The starting design is a nanobody directed at a DUF5666 domain-containing protein from Hyphomicrobiales.

Target sequence: MRAPVFFQRFVFGAALVAATSALAASPPTRIRGTVETLTGDLLTVKQADGTETTIHLPPHLSVTALANSKLSDIKAGDYVGSAAVAGADGKLHAQEVHIFSETMRGVGEGHHPMAGPSQTMTNATVATVKADPSGSTLRLTYPGGEQAIEVGPDTRIVAIIPGDMALVKPGALVAVMVNPQGDGALTARAIQAEKDGVPPL

Starting design: EVQLVESGGGLVQPGGSLTLSCAASGSSISGNSVAWYRQAPGKKRELVAGILSDGSLKYADSVKGRFTISRDNAKNSVYLQMNSLRAEDTAVYYCAVIEMEFLTILHWGQGTLVTVSS

Predicted complex (target, then binder):
Amino acid sequence: MRAPVFFQRFVFGAALVAATSALAASPPTRIRGTVETLTGDLLTVKQADGTETTIHLPPHLSVTALANSKLSDIKAGDYVGSAAVAGADGKLHAQEVHIFSETMRGVGEGHHPMAGPSQTMTNATVATVKADPSGSTLRLTYPGGEQAIEVGPDTRIVAIIPGDMALVKPGALVAVMVNPQGDGALTARAIQAEKDGVPPL
Amino acid sequence: EVQLVESGGGLVQPGGSLTLSCAASGSSISGNSVAWYRQAPGKKRELVAGILSDGSLKYADSVKGRFTISRDNAKNSVYLQMNSLRAEDTAVYYCAVIEMEFLTILHWGQGTLVTVSS
């Protein structure tokens, strides 16, 4: 599941990267791929289509990672997000669940439509966790409402955790948010890196 | 490297006003989402107000109608106008640069103390 984080903030933000390149010649704002080299402050990333992109890394760049998690790691009071799809049964079925750090509490809070058909993002405080072999339910609350999210045994659950530049090494998967420079160069503003075999989104 | 410096905190009476400033140095923050957080003693840090890179605004319910966030890109700065202050607004206020795509904070300021007291 690539993009649950994207959908929460901008249903259309990441999707516009390639679509906005017509007359403005806008470069991509996000580069996802495998680290080819890192030499000094120059990072080269090879994307799935074979494209190699060189990115300047400023000092003290923010690096995050994801950790695999499970439903039993979620407790009442946690701040979580879930992309979900309304099923024919009238229930919301999680496509993924991500656990925020406490410092991100309030970011994107609420229940919002996403680009997919019947797809929504809910970012909220966990009220209850009902674990059941036949089906588990997260009840999430936010100012002005609540949602019950059905969580299947195969639903991906991840926690957002700190990373560091040691994760950015040849062969690692990364996602890099970039800013274009006036001369066509790209400068990173943030990296999400593979850690312990858990790929970035 | 980006450094964020908050200023404008202090002691104010209930019903009073303060303006907090967050000045960035080292790099422009005009293309970033920026937010104010606060942390009262014994409480979790909470989001107060945010201004996204596209200019859209977000406020915590507890401050809507009383606080206004704004930015001045020419001064590489973000402001929080706080009106009708209450005792529960007493906290250390932090400026933060947010990367929404990764749901993480890129940079924190050092904080400025606001005390609302008779």

All structures and effects described here are model predictions, and none has been checked by experiment. Residues are numbered sequentially along each chain, without an antibody numbering scheme.

The nanobody sits on the target mainly through CDR3. Its Glu99 forms a salt bridge with target Arg189, and both Glu99 and Glu101 rest against target Met177. Binder Phe102 lies across the target strands that carry Ala175, Met177, Ala190, Ile191 and Gln192, while binder Leu103 meets target His98, Phe100 and Ile160. A neighbouring helix and loop supply a second surface: binder Tyr37 and Trp108 contact target Thr103, binder Ile105 contacts target Met104, and binder Leu47 and Met100 reach target Val107.

## Trial 1: Glu99Lys

Judged against the starting design, Glu99Lys confers greatly diminished predicted binding. The CDR3 glutamate pairs with target Arg189, whereas the lysine variant cannot be placed reliably on the target. The likely cause is that a positive charge now faces the arginine, turning attraction into repulsion.

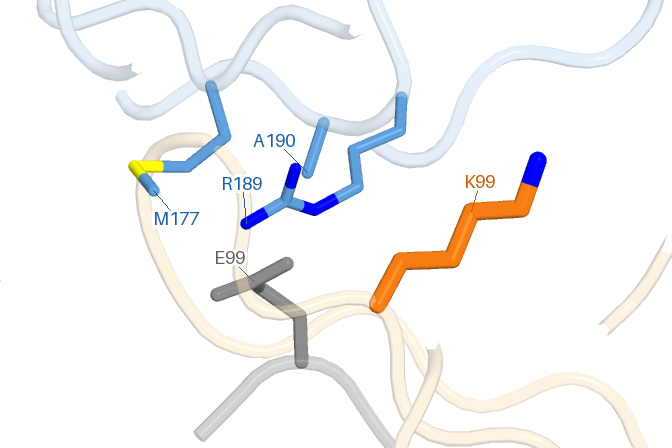
Glu99Lys laid onto the earlier pose, with the old side chain gray, the new one orange, and target Met177, Arg189 and Ala190 blue. Here and below, any dashes link polar atoms that lie close in one sampled model; a bond that most other predictions lack is treated as absent in the text.

## Trial 2: Asp54Lys/Glu101Asp

The change modeled here is Asp54Lys/Glu101Asp, and it appears to impair binding severely. Beforehand, Asp54 in CDR2 has no consistent partner, and Glu101 in CDR3 lies against target Phe6 and Met177. Afterward, the binder's position is uncertain. Shortening an interface residue is the more obvious suspect, but the two substitutions are not tested separately.

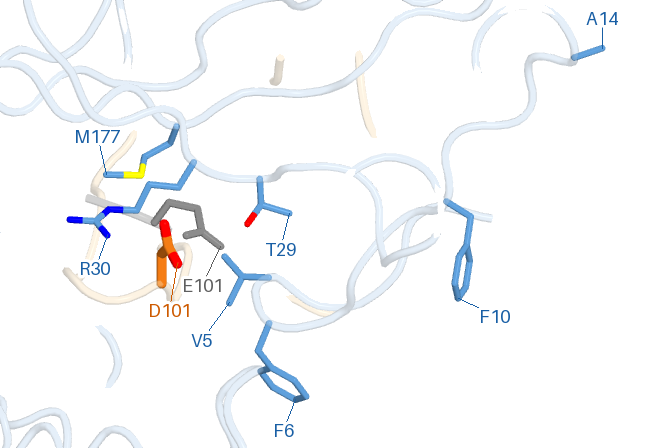
Glu101Asp, with target residues including Phe6, Arg30 and Met177.

## Trial 3: Leu103Met

Predicted binding places Leu103Met above the starting design. The binder shifts, yet this CDR3 position keeps the same target neighbours, His98, Phe100 and Ile160. Flexible, unbranched methionine may fit this largely nonpolar patch more comfortably, though the contacts alone do not explain the gain. Leu103Met is carried forward.

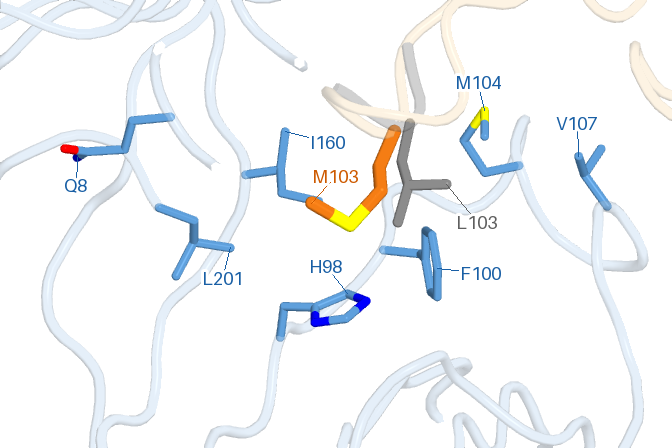
Leu103Met, with target residues including His98, Phe100 and Ile160.

## Trial 4: Ser53Gly

Ser53Gly leaves predicted binding essentially unchanged from the best design so far. Neither residue at this CDR2 position engages the target steadily. A salt bridge between binder Lys58 and target Glu109 disappears at no clear cost, suggesting that it contributes little. Ser53 stays.

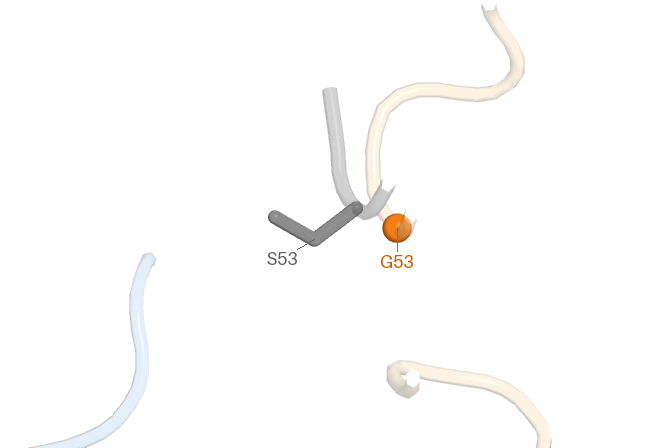
Ser53Gly, with no target residue near enough to be drawn.

## Trial 5: Ile105Tyr

Under Ile105Tyr, modeled binding is sharply impaired. The CDR3 isoleucine only grazes target Ser62, Thr103 and Met104, but with tyrosine there is no dependable binding arrangement. The site may lack room for an aromatic ring, and Ile105 stays.

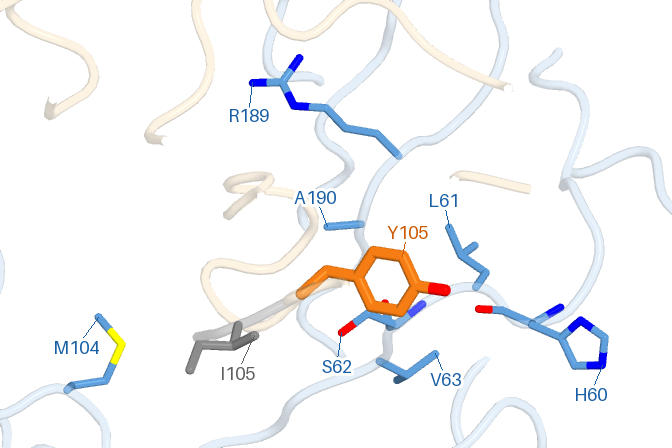
Ile105Tyr laid onto the earlier pose, near target Ser62, Met104 and Arg189.

## Trial 6: Met103Tyr/Leu106Ser

Given Met103Tyr/Leu106Ser, the binder will likely bind far worse than the best design so far. In a shifted pose, its Tyr103 keeps target His98 but trades Phe100 and Ile160 for Met121 and Leu201. Further along CDR3, Leu106 rests on target Ala190, whereas serine only brushes target Arg189. Binder Leu47 also loses target Val107. Added bulk at one position or lost nonpolar surface at the other could be responsible, and neither substitution is kept.

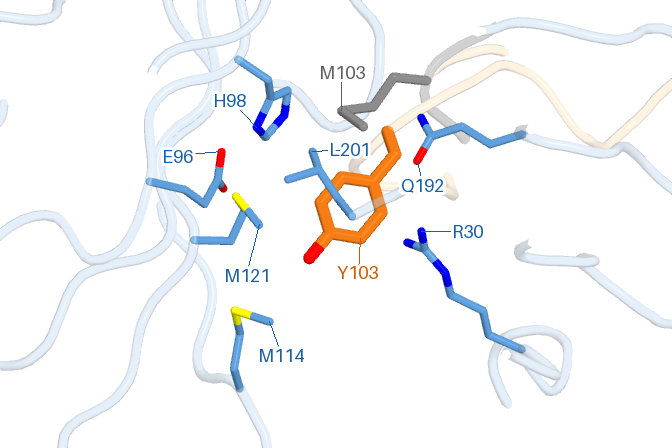
Met103Tyr, with target residues including His98, Met121 and Leu201.

## Trial 7: Ile105Leu

Judged against the best design so far, Ile105Leu confers much weaker predicted binding. Isoleucine's light contacts with target Ser62, Thr103 and Met104 give way to a complex that cannot be modeled with confidence. Since leucine is the same size, bulk cannot explain both this result and the tyrosine one. Isoleucine's branching next to the backbone may help shape CDR3, and it stays.

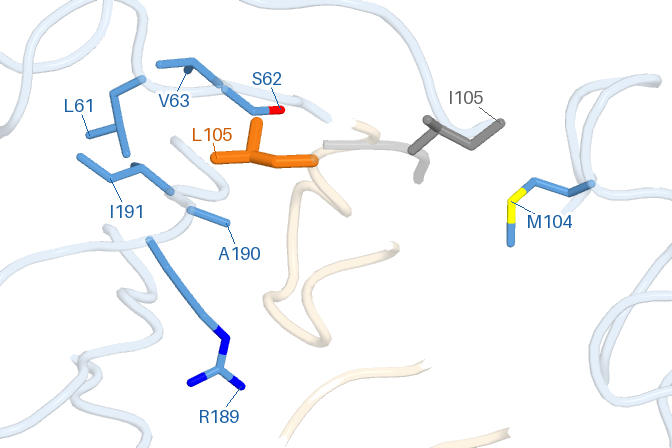
Ile105Leu laid onto the earlier pose, near target Ser62, Met104 and Ala190.

## Trial 8: Phe102Leu

Modeled next is Phe102Leu, which appears to impair binding greatly. The CDR3 ring spans target Ala175 to Met177 and Ala190 to Gln192, and without it the binder finds no convincing placement. Leucine is also hydrophobic, but probably lacks the broad, flat face needed to cover these strands. Phe102 stays.

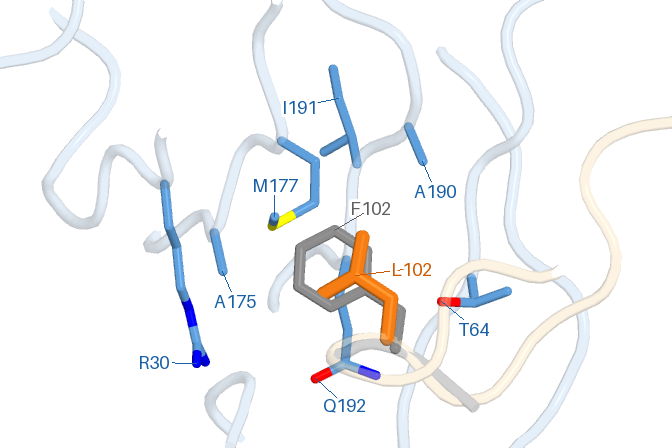
Phe102Leu, with target residues including Ala175, Met177 and Ile191.

## Trial 9: Asn32Asp

The prediction for Asn32Asp places it far above the best design so far. Asparagine at this CDR1 position only skims target Arg189, while aspartate, similar in shape but negatively charged, forms a salt bridge with it. That pairing plausibly drives the gain.

The pose also adjusts. Binder Met103 leaves target Ile160 and gains Met104 and Val107, and binder Ile105 makes a backbone hydrogen bond to target Ser62. Binder Leu47 and Phe102 lose target Val107 and Val176, respectively. Asn32Asp is carried forward with Leu103Met.

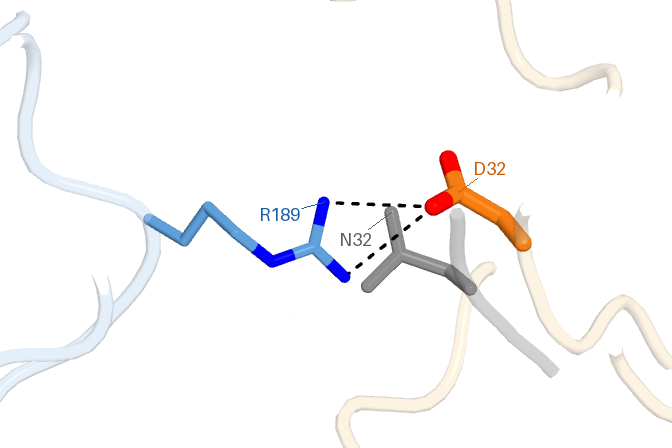
Asn32Asp beside target Arg189.

## Trial 10: Lys58Glu

Lys58Glu leaves computed binding about the same. The CDR2 lysine contacts target Gly106 and pairs with Glu109. Glutamate instead meets target Val107 and hydrogen bonds to the backbone of Gly108 and Glu109. The target loop seems to offer a partner for either charge, so the exchanges may cancel. Lys58 stays.

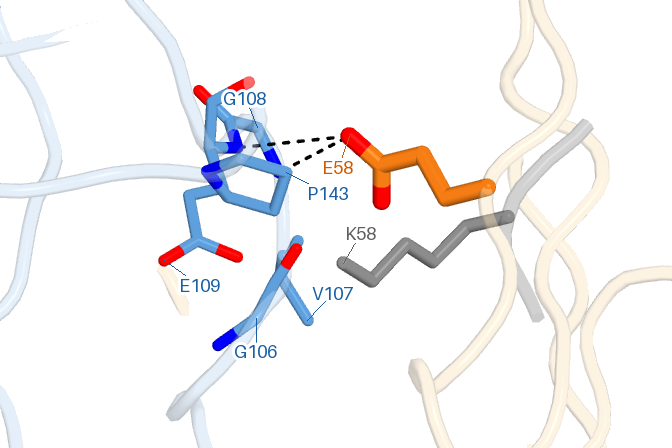
Lys58Glu, with target Gly106 to Glu109 and Pro143.

## Trial 11: Ile98Val

Predicted binding under Ile98Val is heavily impaired. The CDR3 isoleucine sits against target Val107, while valine, one carbon smaller, hardly reaches that residue or target Met104. The binder shifts and picks up target Phe7 and Val176, which apparently do not make up for the looser fit. Ile98 stays.

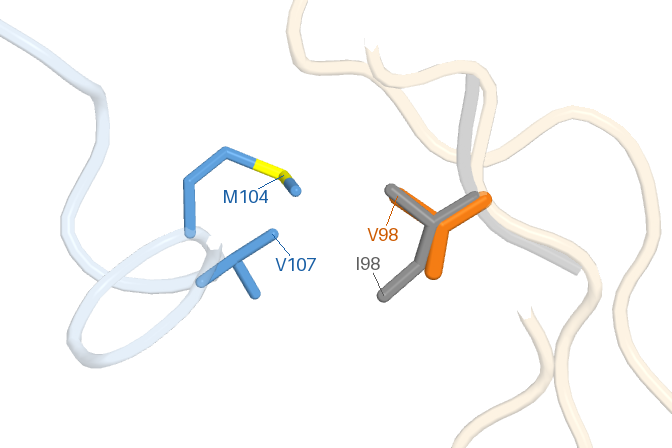
Ile98Val, with target Met104 and Val107.

## Trial 12: Glu101Ile

If the binder is given Glu101Ile, it is predicted to bind far worse. In the best design so far, this CDR3 glutamate forms a salt bridge with target Arg30 and lies along Met177. The isoleucine variant has no well-defined position on the target, probably because a nonpolar side chain cannot replace the charge pair. Glu101 stays.

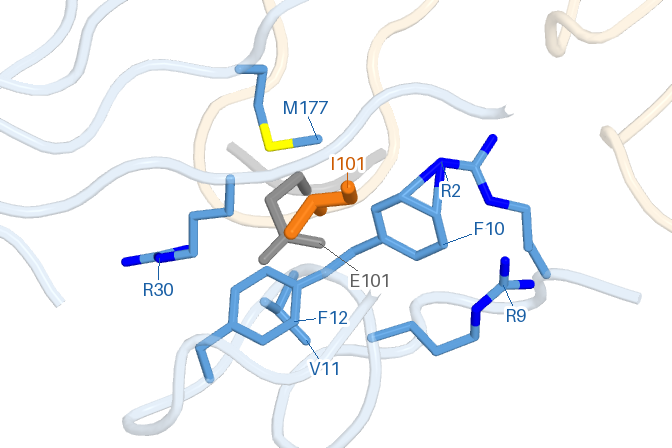
Glu101Ile laid onto the earlier pose, with target residues including Arg30 and Met177.

## Trial 13: Met100Ile

Compared with the best design so far, Met100Ile confers greatly reduced modeled binding. Contact between this CDR3 position and target Val107 becomes marginal. Binder Lys58 also loses target Gly106, and binder Ile105 loses its hydrogen bond to target Ser62. Methionine's longer reach seems to matter, and it stays.

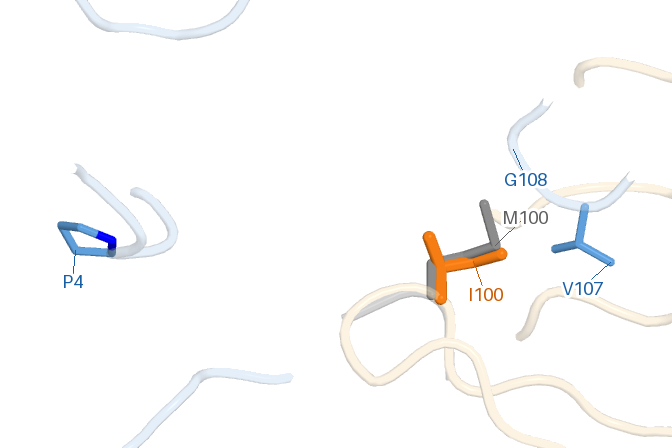
Met100Ile, with target Pro4, Val107 and Gly108.

## Trial 14: Phe102Leu

Phe102Leu is modeled again, now with binder Asp32 present, and it still appears to impair binding severely. This time leucine can be placed, keeping target Met177 and Ala190 to Gln192 but missing Ala175. Binder Met103 and Ile105 lose target Val107 and Thr103, respectively, and new contacts with target Ile160 and Ser62 do not compensate. The ring's fuller coverage again looks important, and Phe102 stays.

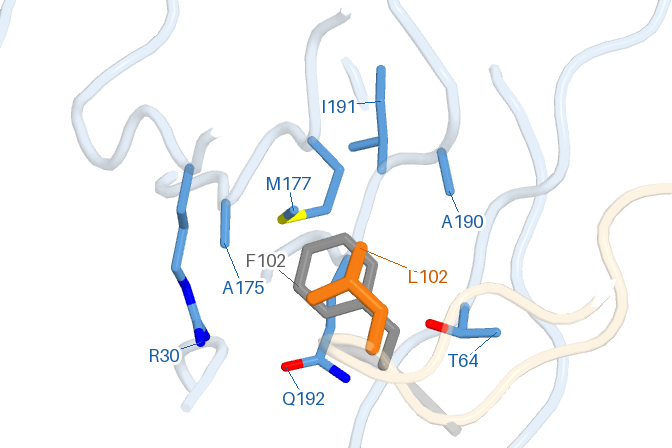
Phe102Leu, with target residues including Ala175, Met177 and Gln192.

## Trial 15: Ile98Trp

Computed binding puts Ile98Trp far below the best design so far. Tryptophan keeps target Val107 and adds Gly106, and other CDR3 residues gain contacts too. However, binder Glu1, Tyr37 and Glu99 lose their packing against target Pro59, Thr103 and Met177, respectively. With both valine and tryptophan faring poorly, the site seems sized for isoleucine, which stays.

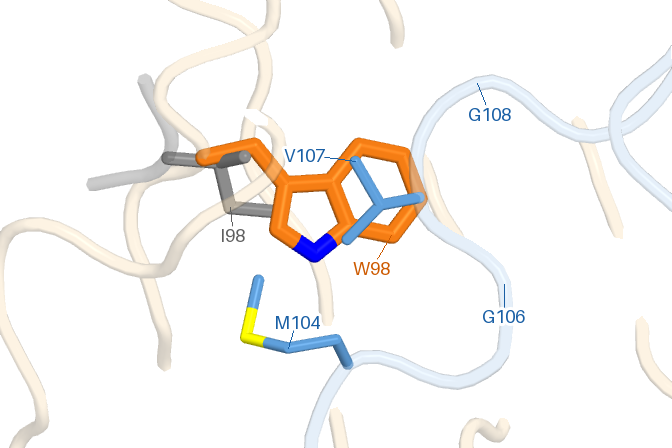
Ile98Trp, with target Met104 and Gly106 to Gly108.

## Trial 16: Leu52Phe/Asp54Gly

Leu52Phe/Asp54Gly strengthens predicted binding. In CDR2, Leu52 has no lasting target contact, whereas phenylalanine reaches target Val107. Position 54 has no steady partner before or after, and binder Ile105 loses its backbone hydrogen bond to target Ser62. The new aromatic contact is a plausible source of the gain, but glycine could also alter the loop, so neither can be credited alone. Both are kept.

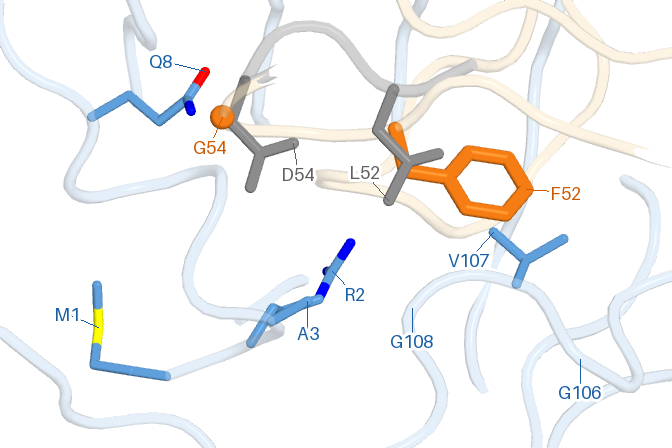
Leu52Phe/Asp54Gly, with target residues including Gly106, Val107 and Gly108.

## The final design and what the target favors

The best design overall carries Asn32Asp/Leu52Phe/Asp54Gly/Leu103Met. It is predicted to bind far better than the starting design, and its interface is modeled with confidence.

Final design: EVQLVESGGGLVQPGGSLTLSCAASGSSISGDSVAWYRQAPGKKRELVAGIFSGGSLKYADSVKGRFTISRDNAKNSVYLQMNSLRAEDTAVYYCAVIEMEFMTILHWGQGTLVTVSS

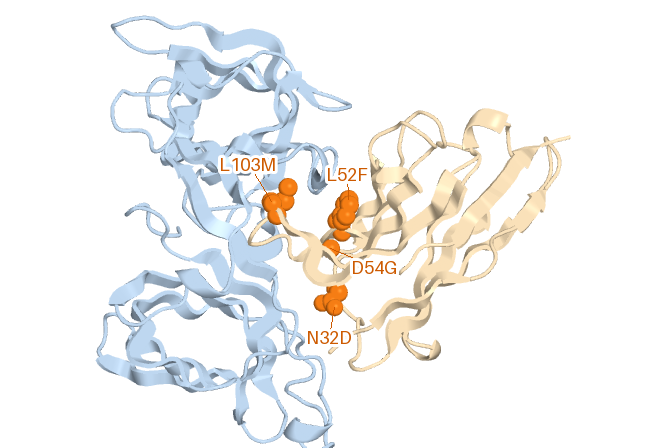
The whole final complex, with the target pale blue, the binder pale orange, and side chains that differ from the start as orange spheres.

The predictions favor acidic partners for the target's arginines: binder Asp32 and Glu99 for Arg189, and binder Glu101 for Arg30. They also favor a broad aromatic ring, binder Phe102, over the strands around target Met177 and Ala190. Target Val107 is best surrounded by well-fitted nonpolar side chains, namely binder Ile98, Met100 and Met103, along with Phe52, which is tested only together with Gly54. Binder position 105, near target Thr103 and Met104, prefers isoleucine to either alternative tried.

The predictions argue against reversing the charge at binder position 99, removing it at 101, shrinking Phe102, or combining Tyr103 with Ser106. Even conservative hydrophobic swaps at 98, 100 and 105 are costly, and extra bulk at 98 hurts despite adding contacts. CDR2 looks more forgiving, accepting glycine at 53 and either charge at 58 with little predicted effect.